# Designing an antibody Fv against a RelE/ParE family toxin

Target, a type II toxin-antitoxin system RelE/ParE family toxin from Longimicrobium sp.: MARGLIWTDPVLEDIEELASTLERYSSAYSVTVVRALRKQAERLPLFPFSGRIVPEWGNPAYREVIVFRRYRLIYRLEPEVVIIETVQDTRIPLPGWH

Starting Fv, numbered sequentially along its heavy (H:) and light (L:) chains, with unprefixed residues belonging to the target: VH: EVQLQQSGPELVKPGASVKMSCKASGYRLEFYFMHWVKQKPGQGLEWIGYIFTLLGLIKYNEKFKGKATLTSDKSSSTAYMELSSLTSEDSAVYYCARDMTMEYWGQGTLVTVSA VL: DIVMTQSPATLSVTPGDRVSLSCRASQSTNSFVHWYRQKSHESPRLLIKYSTTLVSGIPSRFSGSGSGSDFTLSINSVEPEDVGVYYCQNVGSTPRTFGSGTKLEIK

The two are predicted to dock like this:
């Protein structure tokens, strides 16, 4: 009954880019943010509807949780899996949108 | 400048183990994924797995579970791969490659397993 | 595991030719591919990421296209330095399987 968790290569690249960007300001903060994102993602198989529907898209298959009121963890629900699609700073527009 | 310097060639006997290194310079090792790739002589590439030191994440190709062990040491800025229970099928060049898109590659470590 | 089938296995061309190298995934998914070139006695070099994105520092004669299960690397005017083996790689799922490779040669 528990859904699987899939990390896409784009989201792992997003996490890597976020980690390296934040490290320029504070290694400790970078670690804290990235670990919080992982922790939130790992809970999603048990609580798949805990995120809100992504407001920009309005598609109920796409949901988000927000870490530290700034970092959007965007995921897609399938019947058997949670797919982590992207991580985004709330101050940056979503890819592919104007 | 990002550079990955791998350890030198290894000549080893069947049944032994070998541990090779990939020394990173020009960046902090723990903030980027490190991948490992096998290439048998005259053949294609096989992905072995990755390690992301920041989160302690390690992922293996199922084909290499029990064969390869990935570790890292951020204080020496070095990633390691150990291959166990060596056979002739393990004779290959082994590469490390940095980041999720594998943009930066080491020069490779030749492992030769010979009776 | 996803199998990545590359064709042709070997492609012999004349400098200036336009060429296309094919990579086909055994399962049609939301998969992307990376493309690499490996010159003789060298490490692979990333050319194209996520099927279509040209990597910084790679000549604009290289391009990538395709989606689903069919992917193409194109070189619109082959140069002698382009000799080598080209690999596609499945990304977005594990294992991150490489294709069998296409060897590009100059006639």
């Amino acid at each position: 009954m528990a859904r699987g968790l899939i990390w896409t290569d784009p989201v792992l690249e997003d996490i890597e880019e976020l980690a390296s960007t934040l490290e320029r300001y504070s290694s400790a903060y970078s670690v804290t943010v990235v670990r919080a994102l992982r922790k939130q993602a790992e809970r999603l198989p048990l609580f798949p509807f805990s995120g809100r529907i992504v407001p920009e898209w309005g598609n109920p298959a796409y949901r988000e949780v927000i870490v530290f009121r700034r970092y959007r963890l965007i995921y897609r629900l399938e019947p058997e899996v949670v797919i982590i699609e992207t991580v985004q700073d709330t101050r940056i527009p979503l890819p592919g949108w104007h | 400048e990002v550079q990955l310097q791998q350890s030198g060639p290894e000549l080893v006997k069947p049944g032994a183990s070998v541990k090779m290194s990939c020394k990173a310079s020009g960046y902090r090792l723990e903030f980027y994924f490190m991948h490992w790739v096998k290439q048998k002589p005259g053949q294609g590439l096989e992905w072995i797995g990755y390690i992301f030191t920041l989160l302690g994440l390690i992922k293996y190709n199922e084909k290499f579970k029990g064969k390869a062990t990935l570790t890292s040491d951020k204080s020496s800025s070095t990633a390691y791969m150990e291959l166990s229970s060596l056979t002739s099928e393990d004779s290959a060049v082994y590469y490390c490659a940095r980041d999720m898109t594998m943009e930066y590659w080491g020069q490779g470590t030749l492992v030769t397993v010979s009776a | 595991d996803i199998v990545m089938t590359q064709s042709p296995a070997t492609l012999s061309v004349t400098p200036g030719d336009r060429v296309s190298l094919s990579c086909r995934a055994s399962q049609s998914t939301n998969s992307f591919v990376h493309w690499y070139r490996q010159k003789s006695h060298e490490s692979p070099r990333l050319l194209i990421k996520y099927s279509t994105t040209l990597v910084s520092g790679i000549p604009s004669r290289f391009s990538g296209s395709g989606s689903g299960s069919d992917f193409t690397l194109s070189i619109n005017s082959v140069e002698p330095e382009d000799v080598g083996v080209y690999y596609c790689q499945n990304v977005g799922s594990t294992p991150r399987t490489f294709g069998s490779g296409t060897k590009l040669e100059i006639k």

Every structure and binding effect described here is computed, not measured.

## Step 1

Three CDR-H2 mutations come together: H:phenylalanine 52 to aspartate, H:leucine 54 to tyrosine and H:leucine 57 to lysine. H:Leu54 rests on Val31 and Val34, while H:Phe52 grazes Ile15 and H:Leu57 grazes Arg38.

The set is predicted to weaken binding greatly and yields no reliable pose. Charges beside a largely nonpolar patch may be costly. The starting Fv remains the working design.

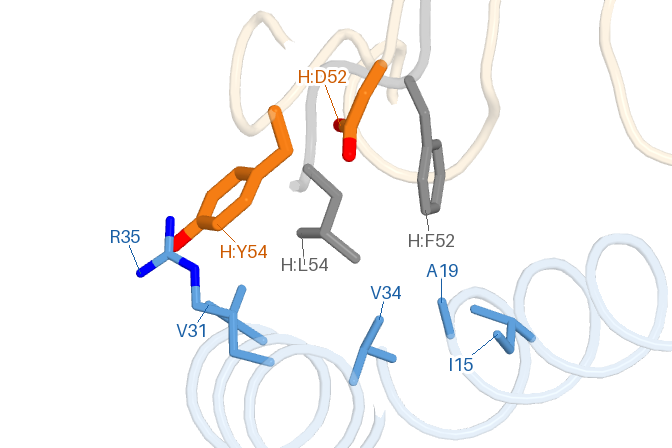
H:Leu54 to tyrosine and H:Phe52 to aspartate, overlaid on the earlier pose near Ile15, Val31 and Val34, with old side chains gray, new ones orange and target residues blue. Each close-up shows one of several predicted models, with close polar atoms joined by dashes; the description keeps to bonds found in a majority of the models.

## Step 2

The mutations are H:phenylalanine 33 to methionine, H:methionine 100 to aspartate and L:asparagine 30 to leucine. H:Phe33 lies against Leu12 and Glu16, H:Met100 against Asp9, Leu12 and Glu13, and each hydrogen-bonds to Glu16 through its backbone. L:Asn30 has no lasting contact.

Affinity is expected to be sharply reduced, and the pose is uncertain. An aspartate among so many target carboxylates probably repels them.

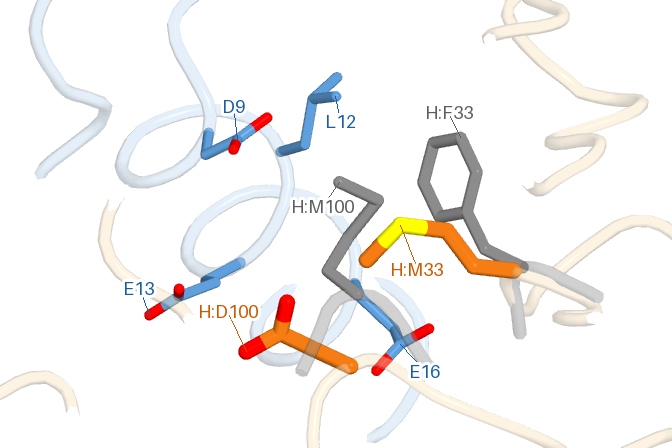
H:Met100 to aspartate and H:Phe33 to methionine, with Asp9, Leu12, Glu13 and Glu16.

## Step 3

This step changes H:leucine 54 to lysine, H:methionine 100 to serine and L:valine 91 to serine. The old side chains cover, respectively, Val31 and Val34; Asp9, Leu12 and Glu13; and Asp9.

Together they are predicted to diminish binding severely, leaving no dependable model. Stripping nonpolar contact from several sites at once is a plausible cause.

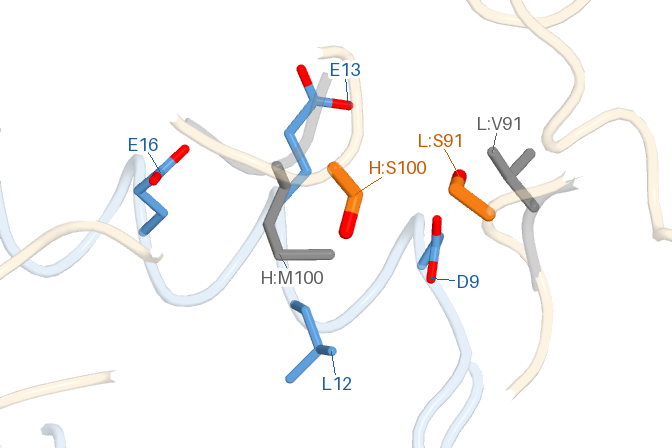
H:Met100 and L:Val91 to serine, overlaid on the earlier pose beside Asp9, Leu12 and Glu13.

## Step 4

Next come H:phenylalanine 33 to histidine, H:leucine 54 to tyrosine and L:valine 91 to aspartate, replacing residues that touch Leu12 and Glu16, the target's valine pair, and Asp9, respectively.

The prediction is much weaker binding, without a settled pose. L:Asp91 would face the like charge of Asp9, and histidine may cover Leu12 less well.

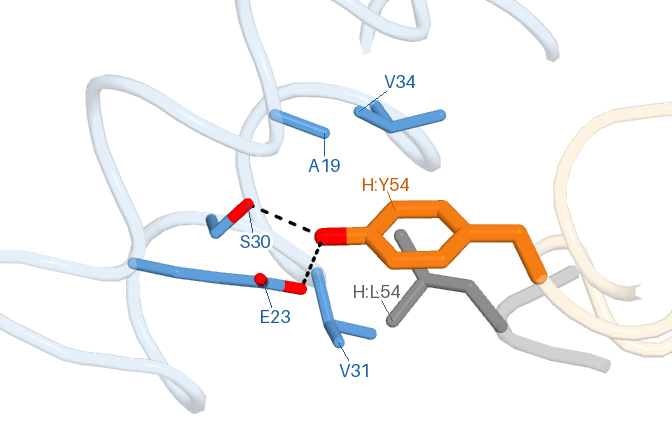
H:Leu54 to tyrosine, with Ala19, Val31 and Val34.

## Step 5

H:phenylalanine 33 to tryptophan is paired with L:tyrosine 50 to alanine. H:Phe33 sits on Leu12 and Glu16. L:Tyr50 spans Asp9, Pro10 and Glu13, hydrogen-bonding to Glu13 and the Asp9 backbone.

The pair is expected to reduce affinity markedly, and cannot be placed reliably. Alanine cannot supply the tyrosine's ring or hydroxyl, and tryptophan may be too bulky.

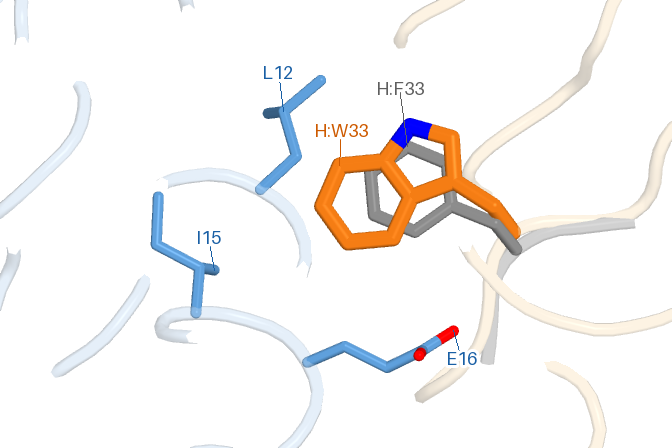
H:Phe33 to tryptophan, overlaid on the earlier pose near Leu12, Ile15 and Glu16.

## Step 6

The mutations are H:arginine 28 to threonine, H:phenylalanine 31 to leucine and L:threonine 94 to leucine. H:Arg28 forms a salt bridge with Glu23 and a hydrogen bond to Ser27, H:Phe31 meets Ala19 and Glu23, and L:Thr94 has no lasting contact.

This combination is predicted to strengthen binding and becomes the working design. H:Thr28 hydrogen-bonds to Glu23 through backbone and side chain, and H:Tyr32 now bonds to it too. H:Leu31 extends its reach to Ser30 and Val31, while L:Leu94 stays free. H:Phe52 closes on Ile15, though H:Tyr50 leaves Leu12 and H:Leu55 loses Arg35 and its backbone bond to Arg38. The smaller residues may let CDR-H1 seat more snugly.

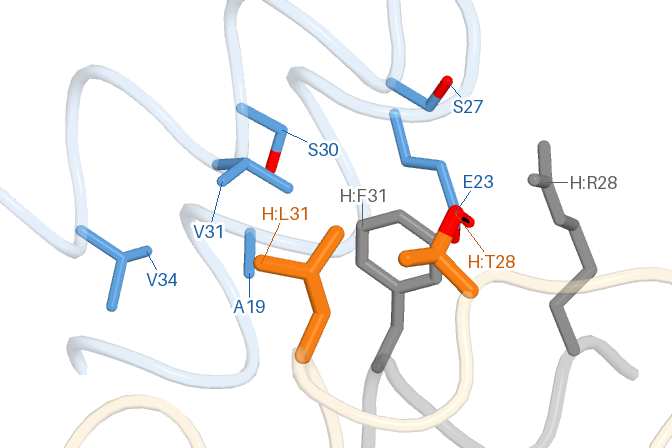
H:Phe31 to leucine and H:Arg28 to threonine, with Ala19, Glu23, Ser30 and Val31.

## Step 7

H:leucine 31 to phenylalanine accompanies H:leucine 54 to aspartate. H:Leu31 touches Ala19, Glu23, Ser30 and Val31. H:Leu54 now touches Val31, Val34 and Arg35, its backbone bonded to Arg38.

Binding is predicted to weaken drastically, and no trustworthy pose emerges. The restored ring may no longer fit, or the valines may disfavor a neighboring charge despite the nearby arginines.

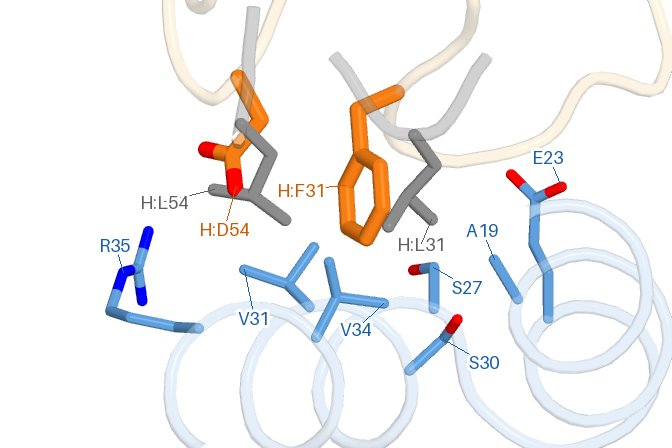
H:Leu31 to phenylalanine and H:Leu54 to aspartate, overlaid on the earlier pose near Ala19, Val31, Val34 and Arg35.

## Step 8

This step takes H:phenylalanine 52 to leucine, H:methionine 100 to lysine and L:glycine 92 to asparagine. H:Phe52 rests on Ile15, H:Met100 by now offers only its backbone bond to Glu16, and L:Gly92 brushes Asp9.

The trio is expected to enhance affinity, and the working design adopts it. H:Lys100 keeps the backbone bond, lies along Glu13 and Glu16, and forms a salt bridge with Glu17. H:Leu52 shifts to Leu12, and L:Asn92 makes no stable contact. Glu13 gains contact with H:Phe33 and a salt bridge with L:Arg96, but loses its packing against L:Tyr50. A long cation suits this acidic helix and probably contributes, although it is not tested alone.

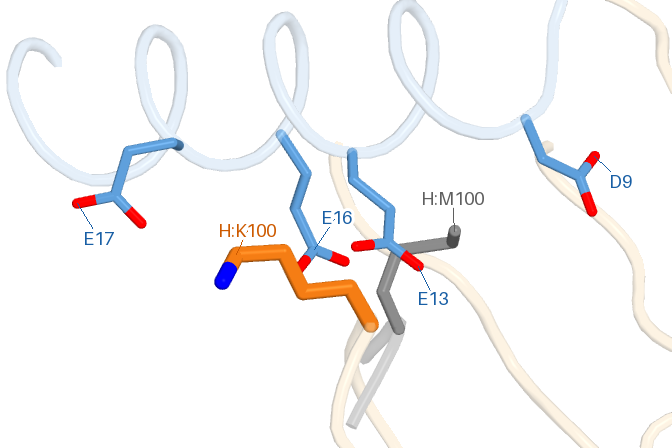
H:Met100 to lysine, with Glu13, Glu16 and Glu17.

## Step 9

The mutations are H:leucine 31 to phenylalanine, H:tyrosine 32 to phenylalanine and H:leucine 55 to alanine. H:Leu31 touches Ala19, Ser30, Val31 and Val34. H:Tyr32 lies along Glu16, Ser20 and Glu23, hydrogen-bonding to the last, and H:Leu55 nestles among Trp7, Ile15, Val34 and Arg38.

A large drop in affinity is expected, with the pose unresolved. Losing the tyrosine hydroxyl and most of H:Leu55's bulk could each be responsible.

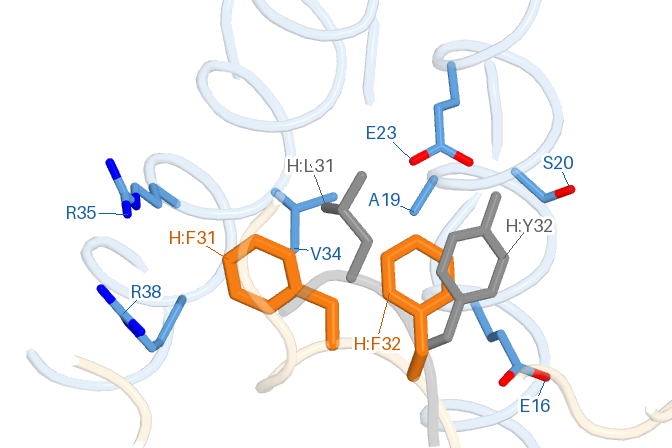
H:Leu31 and H:Tyr32 to phenylalanine, with Ala19, Ser20 and Glu23.

## Step 10

Here the changes are H:threonine 28 to lysine, H:leucine 55 to isoleucine and H:lysine 100 to arginine. H:Thr28 bonds to Glu23, H:Leu55 fills the site between Trp7 and Val34, and H:Lys100 pairs with Glu17.

These mutations are predicted to diminish binding heavily and give no credible pose. Two are conservative, so shape may matter as much as charge or hydrophobicity, but the culprit is unclear.

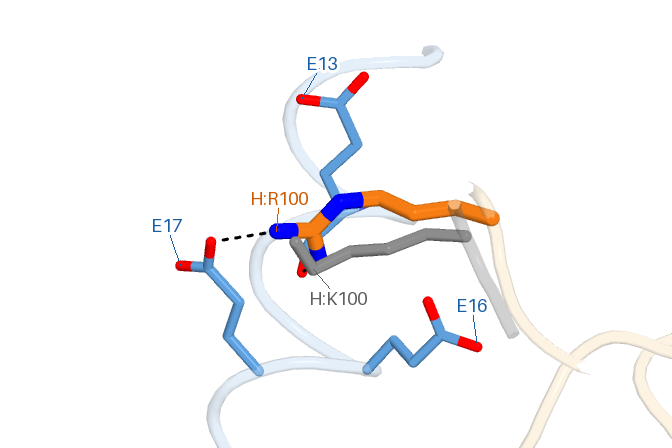
H:Lys100 to arginine, with Glu13, Glu16 and Glu17.

## Step 11

H:leucine 54 to serine comes with L:serine 51 to aspartate. H:Leu54 contacts Val31, Val34 and Arg35 and bonds to Arg38 through its backbone. L:Ser51 has no lasting contact.

The pair is predicted to boost binding and enters the working design. H:Ser54 retains just the backbone bond, L:Asp51 stays clear of the target, and H:Glu30 gains a salt bridge with Arg35. A small, neutral side chain may make room for that pairing in a way tyrosine, lysine and aspartate do not, although none of them is tested alone.

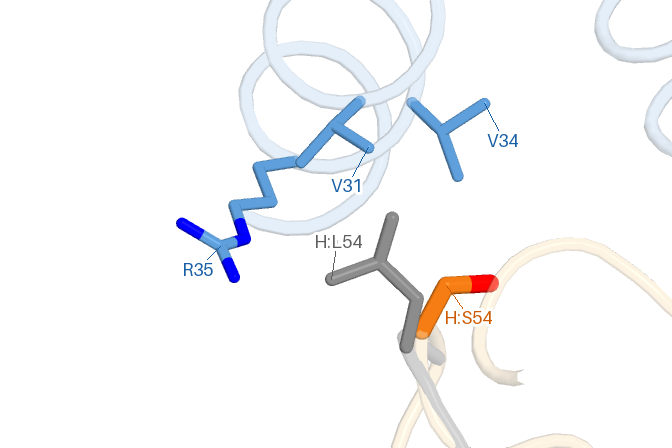
H:Leu54 to serine, with Val31, Val34 and Arg35.

## Step 12

The mutations are H:leucine 31 to methionine and L:arginine 96 to glycine. H:Leu31 sits among Ala19, Ser30, Val31 and Val34, and L:Arg96 pairs with Glu13.

Affinity is expected to fall steeply, and the placement is unreliable. Glycine cannot make the salt bridge, a likely cost, and methionine may fit less tightly than branched leucine.

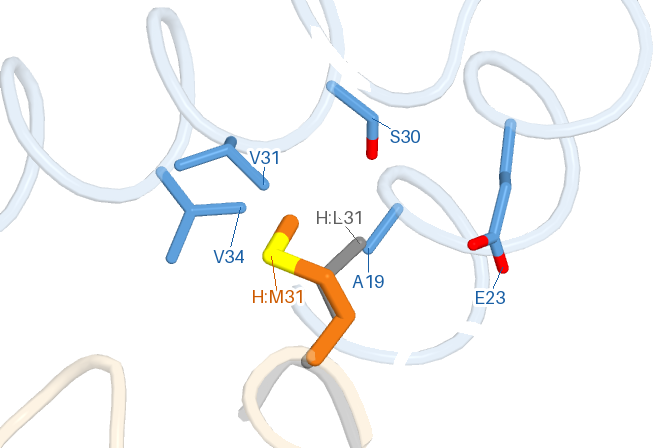
H:Leu31 to methionine, overlaid on the earlier pose near Ala19, Ser30, Val31 and Val34.

## Step 13

This step combines H:phenylalanine 33 to asparagine, L:tyrosine 50 to arginine and L:leucine 94 to tyrosine. H:Phe33 covers Leu12 and Glu13, its backbone bonded to Glu16. L:Tyr50 hydrogen-bonds to Glu13, and L:Leu94 skims Asp9.

The result is predicted to weaken binding substantially. H:Asn33 only grazes Glu16, and L:Arg50 only grazes Glu13. L:Tyr94 settles against Asp9, but H:Leu55 loses Ile15 and L:Arg96 its salt bridge. Complementary charge apparently cannot make up for the lost aromatic contacts.

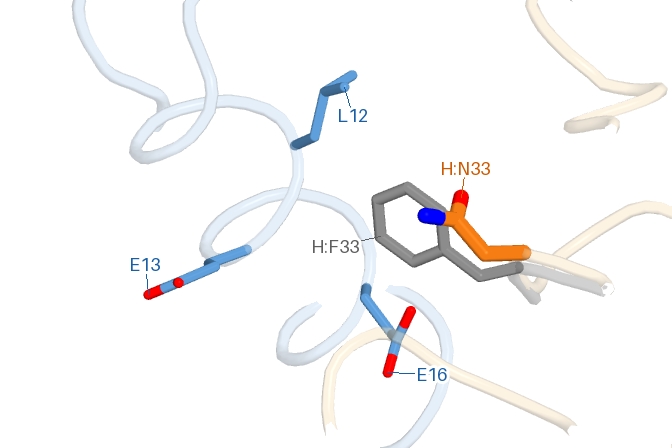
H:Phe33 to asparagine, with Leu12, Glu13 and Glu16.

## Step 14

H:phenylalanine 33 to valine is joined by L:serine 93 to asparagine. H:Phe33 lies over Leu12 and Glu13, whereas L:Ser93 is only marginally in touch with Asp9.

The two are expected to reduce affinity considerably. H:Val33 keeps the backbone bond to Glu16 but reaches neither Leu12 nor Glu13, and L:Asn93 has no stable contact. H:Tyr32 gains a hydrogen bond to the Ser20 backbone, while L:Arg96 lets go of Glu13. Valine is probably too short to stand in for the ring.

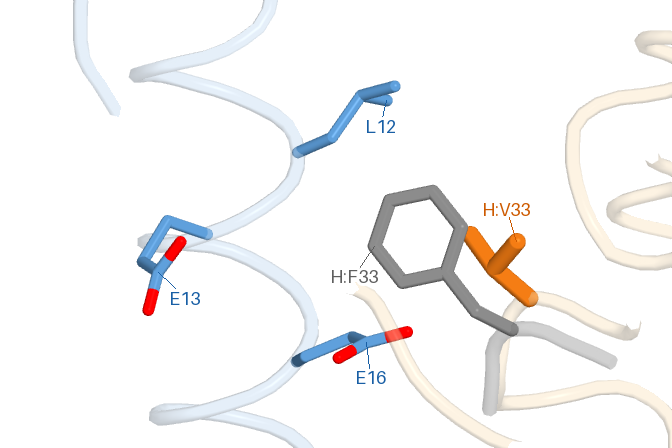
H:Phe33 to valine, with Leu12, Glu13 and Glu16.

## Step 15

The mutations are H:threonine 28 to serine, H:leucine 52 to phenylalanine and H:leucine 55 to glycine. H:Thr28 bonds to Glu23, H:Leu52 rests on Leu12, and H:Leu55 meets Trp7, Ile15, Val34 and Arg38.

Binding is predicted to diminish greatly, with no convincing pose. Glycine would leave H:Leu55's site empty and loosen the loop, which seems the likeliest cause.

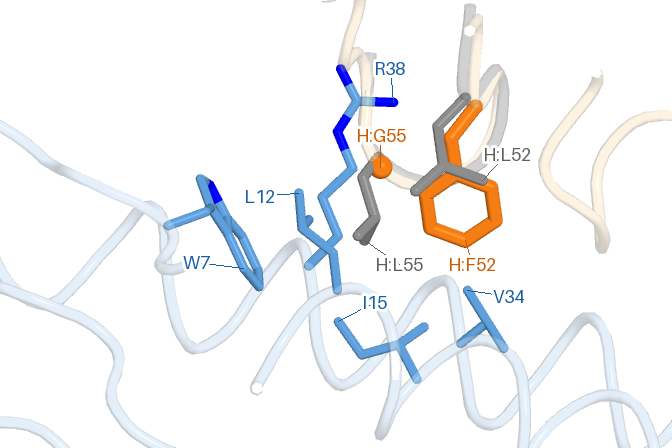
H:Leu55 to glycine and H:Leu52 to phenylalanine, with Trp7, Leu12, Ile15 and Val34.

## Step 16

H:threonine 53 to tyrosine is tried with L:serine 93 to arginine. The old residues just brush Arg38 and Asp9, respectively.

Predicted binding is essentially unchanged, so the working design stands. H:Tyr53 still only grazes Arg38, and L:Arg93 finds no lasting partner. Both positions seem too peripheral for larger side chains to matter.

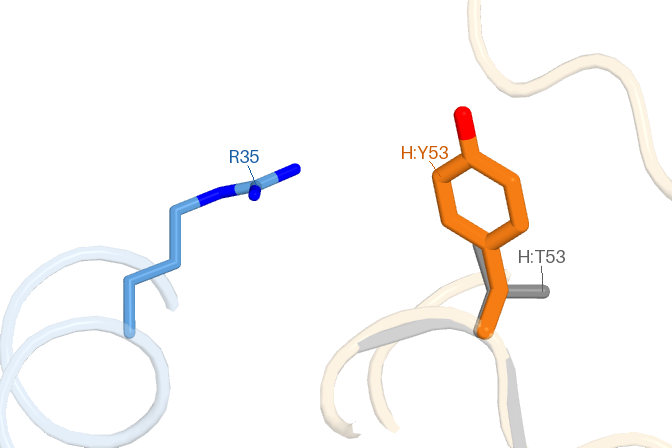
H:Thr53 to tyrosine, with Arg35.

## What this target wants from a binder

The best design carries the mutations of steps 6, 8 and 11. Its interface is modelled with confidence, and it is predicted to bind far more strongly than the starting Fv.

Final sequence: VH: EVQLQQSGPELVKPGASVKMSCKASGYTLELYFMHWVKQKPGQGLEWIGYILTSLGLIKYNEKFKGKATLTSDKSSSTAYMELSSLTSEDSAVYYCARDKTMEYWGQGTLVTVSA VL: DIVMTQSPATLSVTPGDRVSLSCRASQSTNSFVHWYRQKSHESPRLLIKYDTTLVSGIPSRFSGSGSGSDFTLSINSVEPEDVGVYYCQNVNSLPRTFGSGTKLEIK

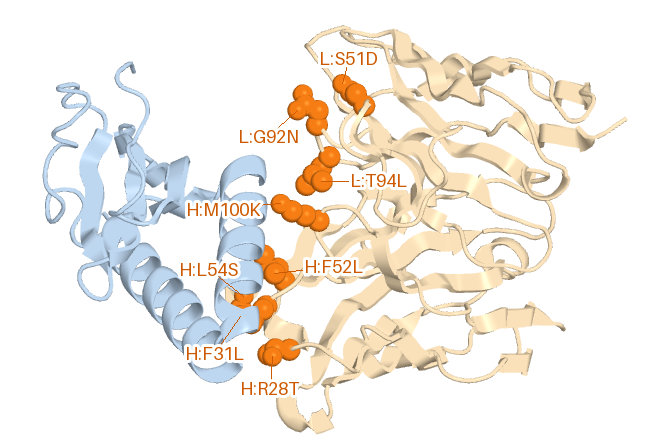
The whole final complex, with the target pale blue, the binder pale orange and side chains that differ from the start as orange spheres.

The predictions favor long cations and hydrogen-bond donors along the target's acidic helix: H:Lys100 at Glu17, L:Arg96 and L:Tyr50 at Glu13, and H:Thr28 and H:Tyr32 at Glu23. For the nonpolar surface they favor phenylalanine at H:33 and leucines at H:31, H:52, H:55 and H:57, which together cover Trp7, Leu12, Ile15, Ala19, Val31 and Val34. At the basic edge they favor a small, neutral H:54 bonded to Arg38 through its backbone, with H:Glu30 paired to Arg35.

They disfavor carboxylates facing the acidic helix, bulk or charge at H:54, and removing the side chains of L:Tyr50 or L:Arg96. Every variant replacing H:Phe33 or H:Leu55 is predicted to bind far more weakly. Like charges remain between H:Asp99 and Glu16 and between H:Lys74 and Arg35, and neither position has been varied. Because all mutations come in groups, each single-position preference is an inference.